Client: How can a helical binder grip a site where greasy side chains sit among acidic groups and exposed backbone? The target is a Hedgehog/Intein (Hint) domain-containing protein from Ruegeria.

Target sequence: MPGTSYVKISGSNAGSSPYTDYITCFGPGTRIDTDDGDVDVQNLAKGQRVWTRDGGLQPILWIGTTEVHGFGPFAPVVIEASAIGNTHELVVSQQHRILIQSPATDMLFGSSEVFVAAKHLCGLPGVSIRETDRITYTHFMFDRHHIVRSNGALTESYYYGDIAKNALSSPQRAEILALFPSVEDINTAFQHTAVATIGAQEASVLRAYL

Starting binder: MSKATPAERRYRDRQIDHLIRISREYGMPGALEELQRRLGAVDDDDERWEVFLDVREKYSPEAMRRYLRRRGRRR

Here is the predicted structure of the unmutated complex.
């Protein structure tokens, strides 16, 4: 069944590739809001309709999993329940962007919301990197980048902008390229986001007010 | 050695303009004066950005207090 397979990957690319810094993934135990209630990310399937903040219910066009040694840049960020308003512990890859909505973002950046990579939220109480021997990450894509709800937090969907640096298996890449037959079409479809992403230094300032 | 892309430079300019606006709106002439003085002393885009970040961090506690006070009055 395409889009629902599990792939074991050695740690050979851990900590050595810029790709690992750009992949957006959900860890185990993450539930995604769908038209059928909250569904564990590992039980999502192609075609399932996921609630998106910016586009309503949207069907998953592609879904895949990757198993890695969770060290270095592959280590997940663990966000304890309530740490950012999330209802349950959220486990995501370090570059997974979380939508932060706060009076502080409005005052500091002139926007009521910003994206922050999960690793830049480390330093908040209850947010840390947890190295682990093995972790299964799940990624899923829509026809464009969307904002989903995962364990009560607003987070981005998978961003496929760097396919050439992708650690996905050959079958997974073939599935995605069939949906987006040119690299330029893929980059165009997934490079637009309405929400600004702040970097490490700006996130450090923001954390003082969260 | 500037690493800013045109898009990053536009973002930086908008952020500088935002700090100027809130400094005027919330009555923080010290922040405005310091920002304008220090930005006028450097021409390099990365140096200007470092000045901005420093000034925003220095004045953000006062700006936040005034922002929340105004927001509370609106309620």
């Amino acid at each position: 069944m395409p889009g629902t397979s599990y792939v074991k990957i050695s740690g050979s690319n851990a900590g050595s590739s810029p790709y690992t810094d750009y992949i957006t993934c959900f860890g185990p135990g993450t539930r995604i809001d769908t038209d059928d209630g909250d569904v564990d990310v590992q039980n999502l399937a192609k075609g399932q309709r996921v609630w998106t903040r910016d586009g309503g219910l949207q069907p998953i066009l592609w879904i895949g999993t990757t198993e890695v040694h969770g060290f270095g840049p592959f280590a997940p960020v663990v966000i304890e329940a309530s740490a950012i308003g999330n209802t349950h512990e959220l486990v995501v890859s370090q570059q997974h962007r979380i939508l932060i909505q706060s009076p502080a973002t409005d005052m500091l950046f002139g926007s009521s919301e910003v994206f922050v990579a999960a690793k830049h939220l480390c330093g908040l109480p209850g947010v840390s990197i947890r190295e682990t021997d093995r972790i299964t990450y799940t990624h899923f894509m829509f026809d464009r980048h969307h904002i989903v709800r995962s364990n009560g937090a607003l987070t981005e969907s998978y961003y496929y902008g760097d396919i050439a640096k992708n650690a996905l298996s050959s079958p997974q890449r073939a599935e995605i390229l069939a949906l987006f037959p040119s690299v330029e079409d893929i980059n165009t479809a997934f490079q637009h986001t309405a929400v600004a992403t702040i970097g490490a230094q700006e996130a450090s300032v923001l954390r003082a007010y969260l | 050695m500037s690493k800013a892309t045109p898009a990053e430079r536009r973002y930086r300019d908008r952020q500088i303009d935002h700090l100027i606006r809130i400094s005027r709106e919330y009555g923080m002439p010290g922040a405005l004066e310091e920002l304008q003085r220090r930005l006028g002393a450097v021409d390099d885009d990365d140096e200007r950005w470092e000045v901005f970040l420093d000034v925003r961090e220095k004045y953000s506690p006062e700006a936040m207090r005034r922002y929340l006070r105004r927001r509370g009055r609106r309620r």

Consultant: It has to cover the nonpolar surface while giving nearby polar groups partners. The target presents Pro103 to Gly110, including Met107, Leu108 and Phe109, and a helix bearing Gln201, Glu202, Val205 and Tyr209. The binder meets them with helices 1 and 3. Below, residues numbered above 100 are the target's, and the rest are the binder's. All structures and verdicts on binding here come from computation, not from experiment.

Client: What does Glu57→Asn do? This helix 3 glutamate has no consistent contact with the target.

Consultant: It is expected to hurt, and the mutant has no reliable binding pose. The contacts don't explain why. The starting sequence remains the working design.

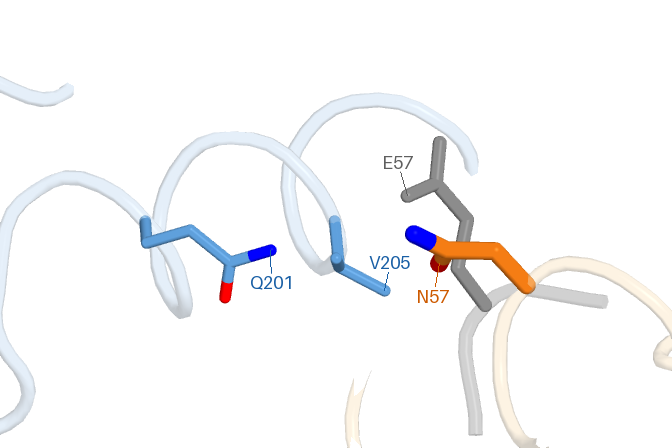
Glu57→Asn, overlaid on the earlier pose near Gln201 and Val205, with the old side chain gray, the new one orange and target residues blue. Only one of the repeated predictions is pictured each time, with dashes for its possible hydrogen bonds; the text counts only contacts that most of the models share.

Client: And Leu53→Val, where the helix 3 leucine rests against Gln201?

Consultant: That is predicted to be neutral. The model cannot place the mutant confidently, so whether valine preserves the contact is unclear. Leucine stays.

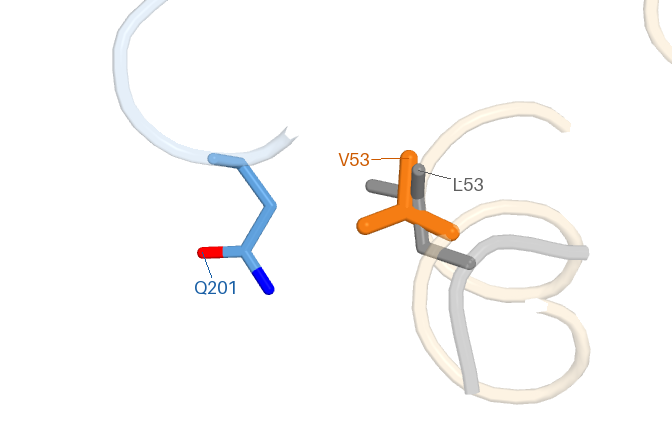
Leu53→Val beside the target's Gln201.

Client: Gln15, in helix 1, lies against Phe109 and hydrogen-bonds to its backbone. What about Gln15→Arg?

Consultant: The substitution is predicted to be deleterious, and is dropped. No dependable pose emerges. Glutamine's neutral amide may fit that backbone site in a way the longer, charged arginine cannot.

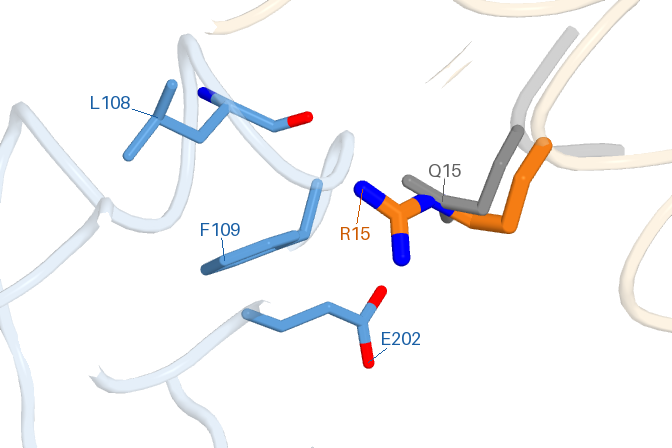
Gln15→Arg, overlaid on the earlier pose near Leu108, Phe109 and Glu202.

Client: How about Tyr11→Gly + Pro61→Gly? Tyr11 in helix 1 touches and hydrogen-bonds to Glu202, while Pro61 in helix 3 grazes Tyr209.

Consultant: This pair is computed to be unfavorable, so it isn't kept. Its placement is uncertain. Glycine removes side-chain contacts and tends to loosen helices, and either position could be responsible.

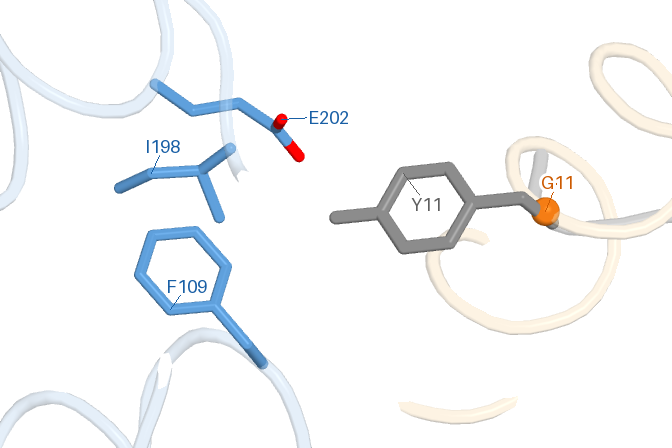
Tyr11→Gly, overlaid on the earlier pose near Phe109, Ile198 and Glu202.

Client: Consider Ile22→Ala + Leu53→Ile. Ile22, in helix 1, just brushes Met107, and Leu53 meets Gln201.

Consultant: Together they are predicted to be harmful, and both are left behind. Without a trustworthy pose, I can only suggest that alanine reaches Met107 poorly or that isoleucine's shape fits less well beside Gln201.

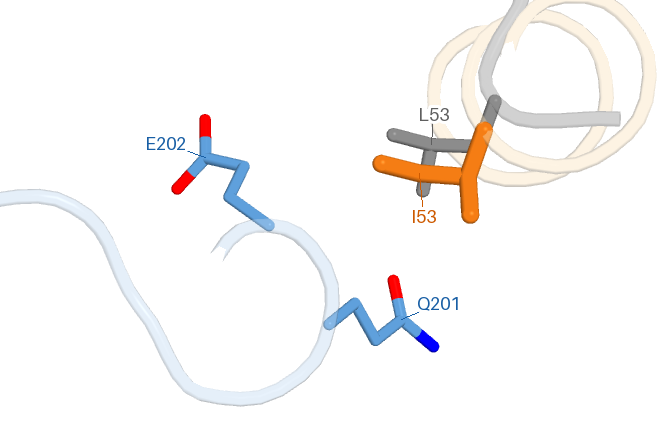
Leu53→Ile beside Gln201 and Glu202.

Client: What happens with Ser60→Ala + Ala63→Met, both in helix 3? Ser60 touches and hydrogen-bonds to Tyr209, and Ala63 sits against Met107.

Consultant: They are expected to help greatly, and this mutant becomes the working design. Ala60 still touches Tyr209 without the hydrogen bond, and Met63 lies against Met107. His18 adds a hydrogen bond to the Asp106 backbone and Leu68 reaches Pro103, while packing of Tyr11 on Glu202 and Arg56 on Phe109 is lost. Flexible methionine plausibly covers more nonpolar surface, and alanine favors a helix, but the credit cannot be divided.

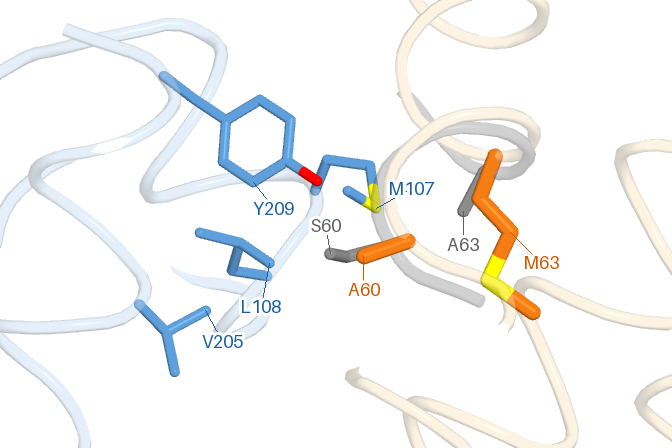
Ser60→Ala + Ala63→Met among Met107, Leu108, Val205 and Tyr209.

Client: Then Tyr11→Arg + Phe52→Leu? Tyr11 now only skims Phe109, Ile198 and Glu202, and Phe52 in helix 3 has no regular target contact.

Consultant: The combination is predicted to be beneficial, and both carry forward. Neither new residue holds a steady contact in this model. Elsewhere, Ile22 and Tyr26 settle against Met107 and the Leu53 backbone hydrogen-bonds to Gln201, while Ala60, Tyr67 and Leu68 lose some packing. Positive charge near Glu202 or a reseating of the helices might contribute, though the cause is unresolved.

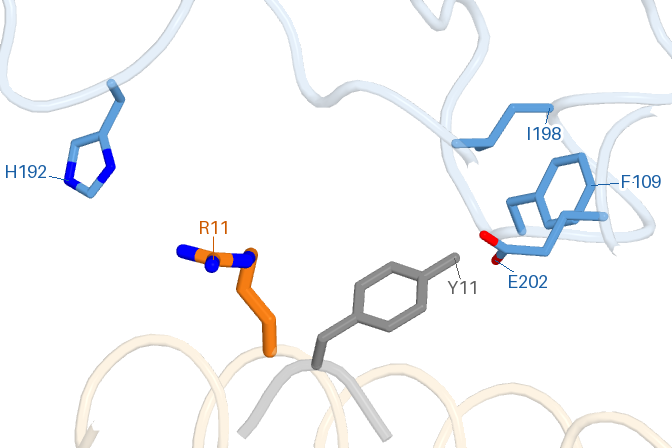
Tyr11→Arg near Phe109, His192, Ile198 and Glu202.

Client: What of Leu53→Asn + Ala60→Lys? Leu53 lies against Gln201 and Glu202, its backbone bonded to Gln201. Ala60 lightly touches Leu108, Val205 and Tyr209.

Consultant: That mutant is predicted to be severely damaging and is discarded. It has no credible pose. Asparagine gives up nonpolar bulk, and lysine puts a long, charged chain by a hydrophobic patch, so either could be costly.

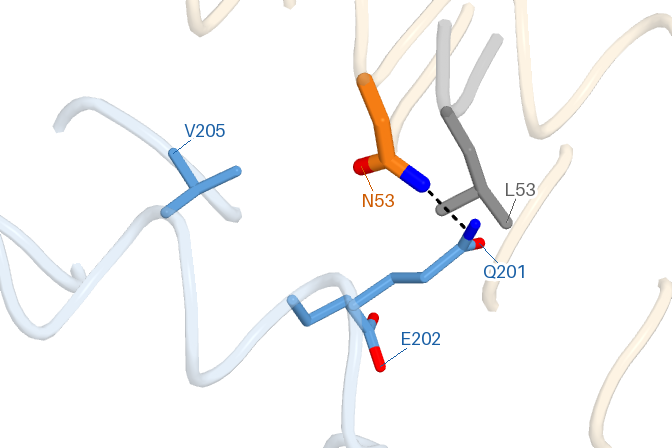
Leu53→Asn near Gln201, Glu202 and Val205.

Client: And Ile22→Val + Ala60→Glu, with Ile22 resting on Met107 and Ala60 at that same patch?

Consultant: They are computed to be strongly unfavorable, so the working design stands. Glu60 presses against Leu108, Val205 and Tyr209, hydrogen-bonding to the tyrosine, and Met64 reaches Leu108. However, Val22 hardly meets Met107, Tyr26 leaves it, Met63 leaves Leu108, and the Leu53 bond to Gln201 disappears. Partly burying a carboxylate may cost more than its new contacts return.

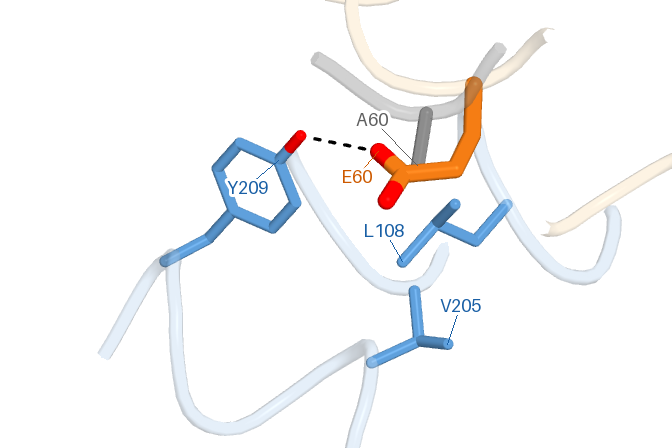
Ala60→Glu against Leu108, Val205 and Tyr209.

Client: Suppose we take Gln15→His + Ile22→Val. Gln15 touches Phe109 and bonds to its backbone, while Ile22 contacts Met107.

Consultant: Those are expected to hurt badly and aren't adopted. Val22 keeps its Met107 contact. His15 still touches Phe109 but lacks the backbone hydrogen bond, perhaps because a rigid ring cannot copy glutamine's geometry. Leu53 also loses its bond to Gln201, and Arg71 its packing on Pro103.

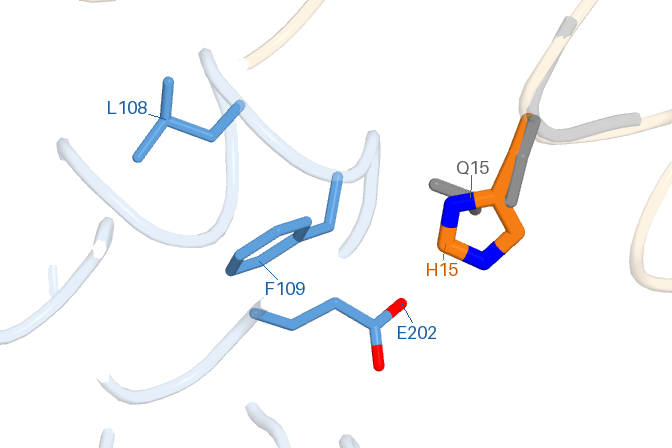
Gln15→His near Leu108, Phe109 and Glu202.

Client: How does Ala60→Val fare alone, given alanine's light contact with Leu108, Val205 and Tyr209?

Consultant: It is predicted to be highly deleterious, so alanine stays. No convincing pose is found. Since even a modest nonpolar enlargement fares poorly, space is probably tight here, though valine's weaker helix preference could matter too.

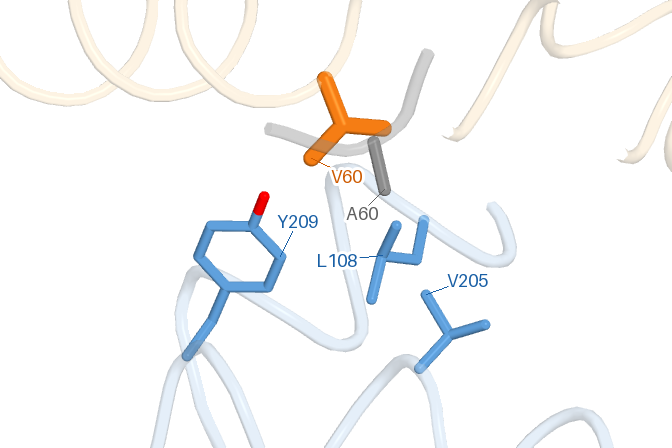
Ala60→Val facing Leu108, Val205 and Tyr209.

Client: His18, in helix 1, hydrogen-bonds to the backbone of Met107 and Gly110 and lies against Phe109 and Gly110. What about His18→Asp?

Consultant: This one is predicted to be very harmful and is set aside. The binder's placement becomes uncertain. Aspartate lacks the ring and cannot normally donate hydrogen bonds, so it probably brings negative charge toward backbone carbonyls that need a donor.

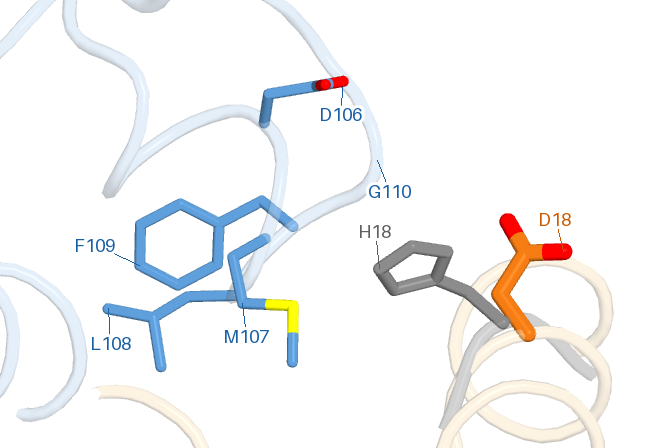
His18→Asp, overlaid on the earlier pose beside the Asp106 to Gly110 stretch.

Client: And Arg56→His + Tyr67→Phe, in helix 3? Arg56 forms a salt bridge with Glu202, bonds to the Leu108 backbone and touches Leu108 and Phe109. Tyr67 covers Pro103 and Met107.

Consultant: The pair is computed to be unfavorable, and neither is retained. The binder shifts: His56 meets Val205 and hydrogen-bonds to Tyr209, while Phe67 touches Asp106 and Met107. Gln15 trades Phe109 for Glu202, His18 moves a backbone bond from Met107 to Leu108, and Leu19 reaches Val205. Losing arginine's link between the two target segments may explain this, although Phe67 could contribute.

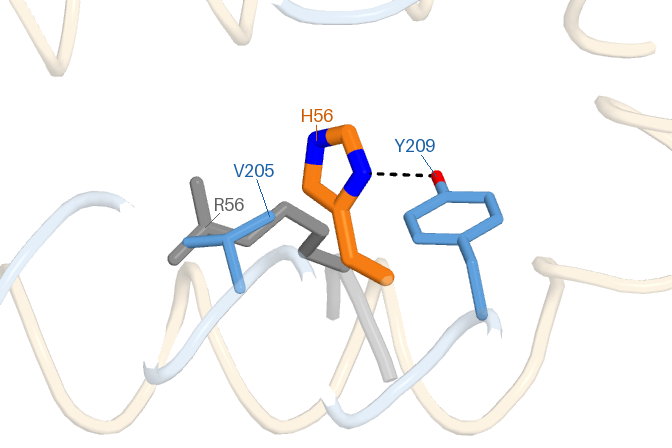
Arg56→His near Val205 and Tyr209, with the old binder overlaid on the new pose.

Client: What does Ile22→Val do by itself, where isoleucine lies against Met107?

Consultant: It is predicted to be advantageous and joins the working design. Valine keeps the Met107 contact with one less carbon. It may fit more comfortably, but the contacts reveal no clear cause. This result points to Glu60 and His15 as the liabilities in the earlier pairs containing Val22.

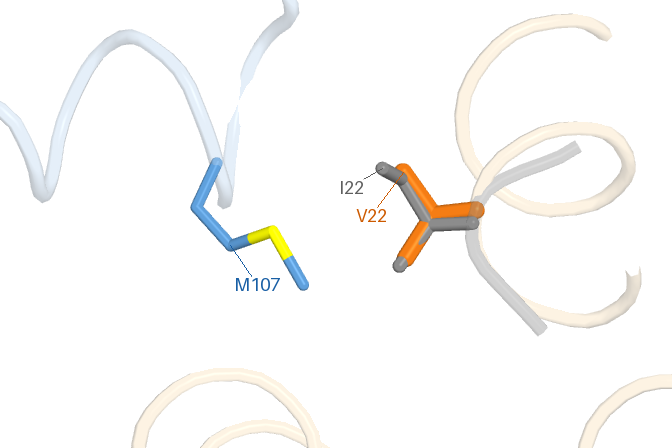
Ile22→Val beside the target's Met107.

Client: What about Tyr67→Ile + Arg71→Ile? Tyr67 spans Pro103 and Met107, and Arg71, further along helix 3, grazes Pro103.

Consultant: They are expected to hurt, so both original residues remain. Ile67 touches Met107 and Ile71 brushes it, but neither holds Pro103. Met64 gains Leu108 and Leu68 gains Met107, while Val22 and Tyr26 lose Met107 and Arg56 loses its Leu108 backbone bond. The shorter side chains seem to cover this edge less well.

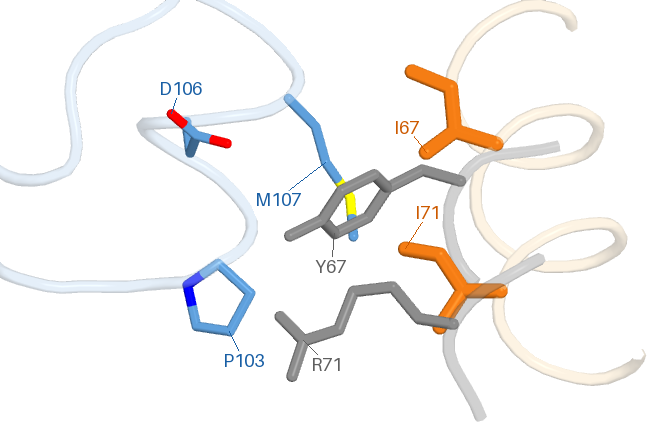
Tyr67→Ile + Arg71→Ile near Pro103, Asp106 and Met107.

Client: And Gln15→Arg + Arg56→Phe? Both existing residues touch Phe109. Gln15 bonds to its backbone, and Arg56 bonds to the Leu108 backbone and pairs with Glu202.

Consultant: That is predicted to be heavily damaging and isn't taken up. Arg15 forms a salt bridge with Glu202, and Phe56 lies against Leu108 and Tyr209, its backbone bonding to the tyrosine. Leu19, Leu53 and Ala60 gain packing, but Arg11 loses a salt bridge to Glu202, Tyr26 leaves Met107, and Leu53 loses its Gln201 bond. The new contacts apparently cannot replace the hydrogen bonds to the Leu108 and Phe109 backbone.

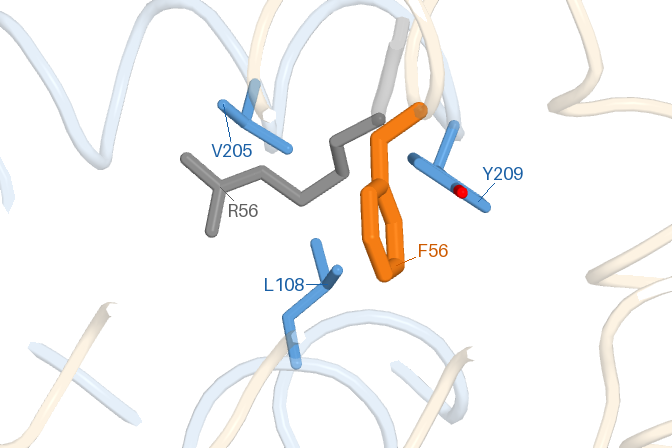
Arg56→Phe near Leu108, Val205 and Tyr209, with the old binder overlaid on the new pose.

Client: Which design comes out best overall?

Consultant: The one carrying Tyr11→Arg + Ile22→Val + Phe52→Leu + Ser60→Ala + Ala63→Met. It is predicted to bind far better than the start, with a confidently modelled interface.

Final binder: MSKATPAERRRRDRQIDHLIRVSREYGMPGALEELQRRLGAVDDDDERWEVLLDVREKYAPEMMRRYLRRRGRRR

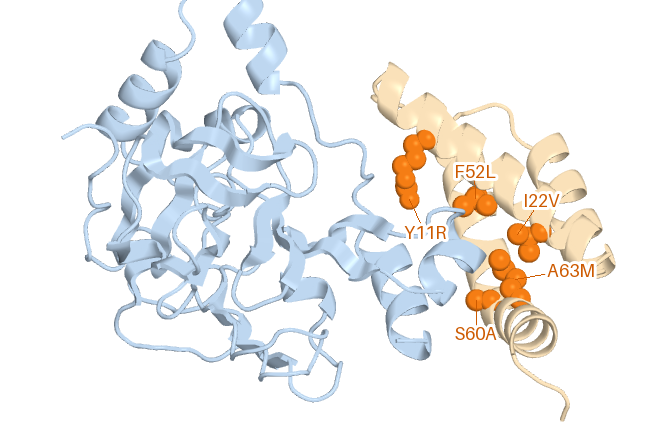
The final complex, with the target pale blue, the binder pale orange and side chains that differ from the start as orange spheres.

Client: So what does this target want from a binder?

Consultant: The predictions favor nonpolar cover around the target's Met107, supplied by the binder's Val22, Tyr26, Met63, Met64 and Tyr67. Met63 also reaches Leu108, Met64 reaches Ala104 and Tyr209, and the Tyr67 ring extends to Pro103. Position 60 appears to need a small side chain such as alanine.

They also favor precise polar partners for the exposed backbone: Gln15 for Phe109, His18 for Met107 and Gly110, and Arg56 for Leu108. In the final model, Arg11 and Arg56 both pair with Glu202, Trp49 and Leu53 rest against it, and Glu57 and the Leu53 backbone hydrogen-bond to Gln201.

The predictions argue against bulk or charge at 60, aspartate at 18, asparagine at 57, and replacing Gln15 or Arg56, though the evidence on Arg56 comes only from paired substitutions. New contacts are expected to be a poor trade when they displace those backbone hydrogen bonds or the packing around Met107.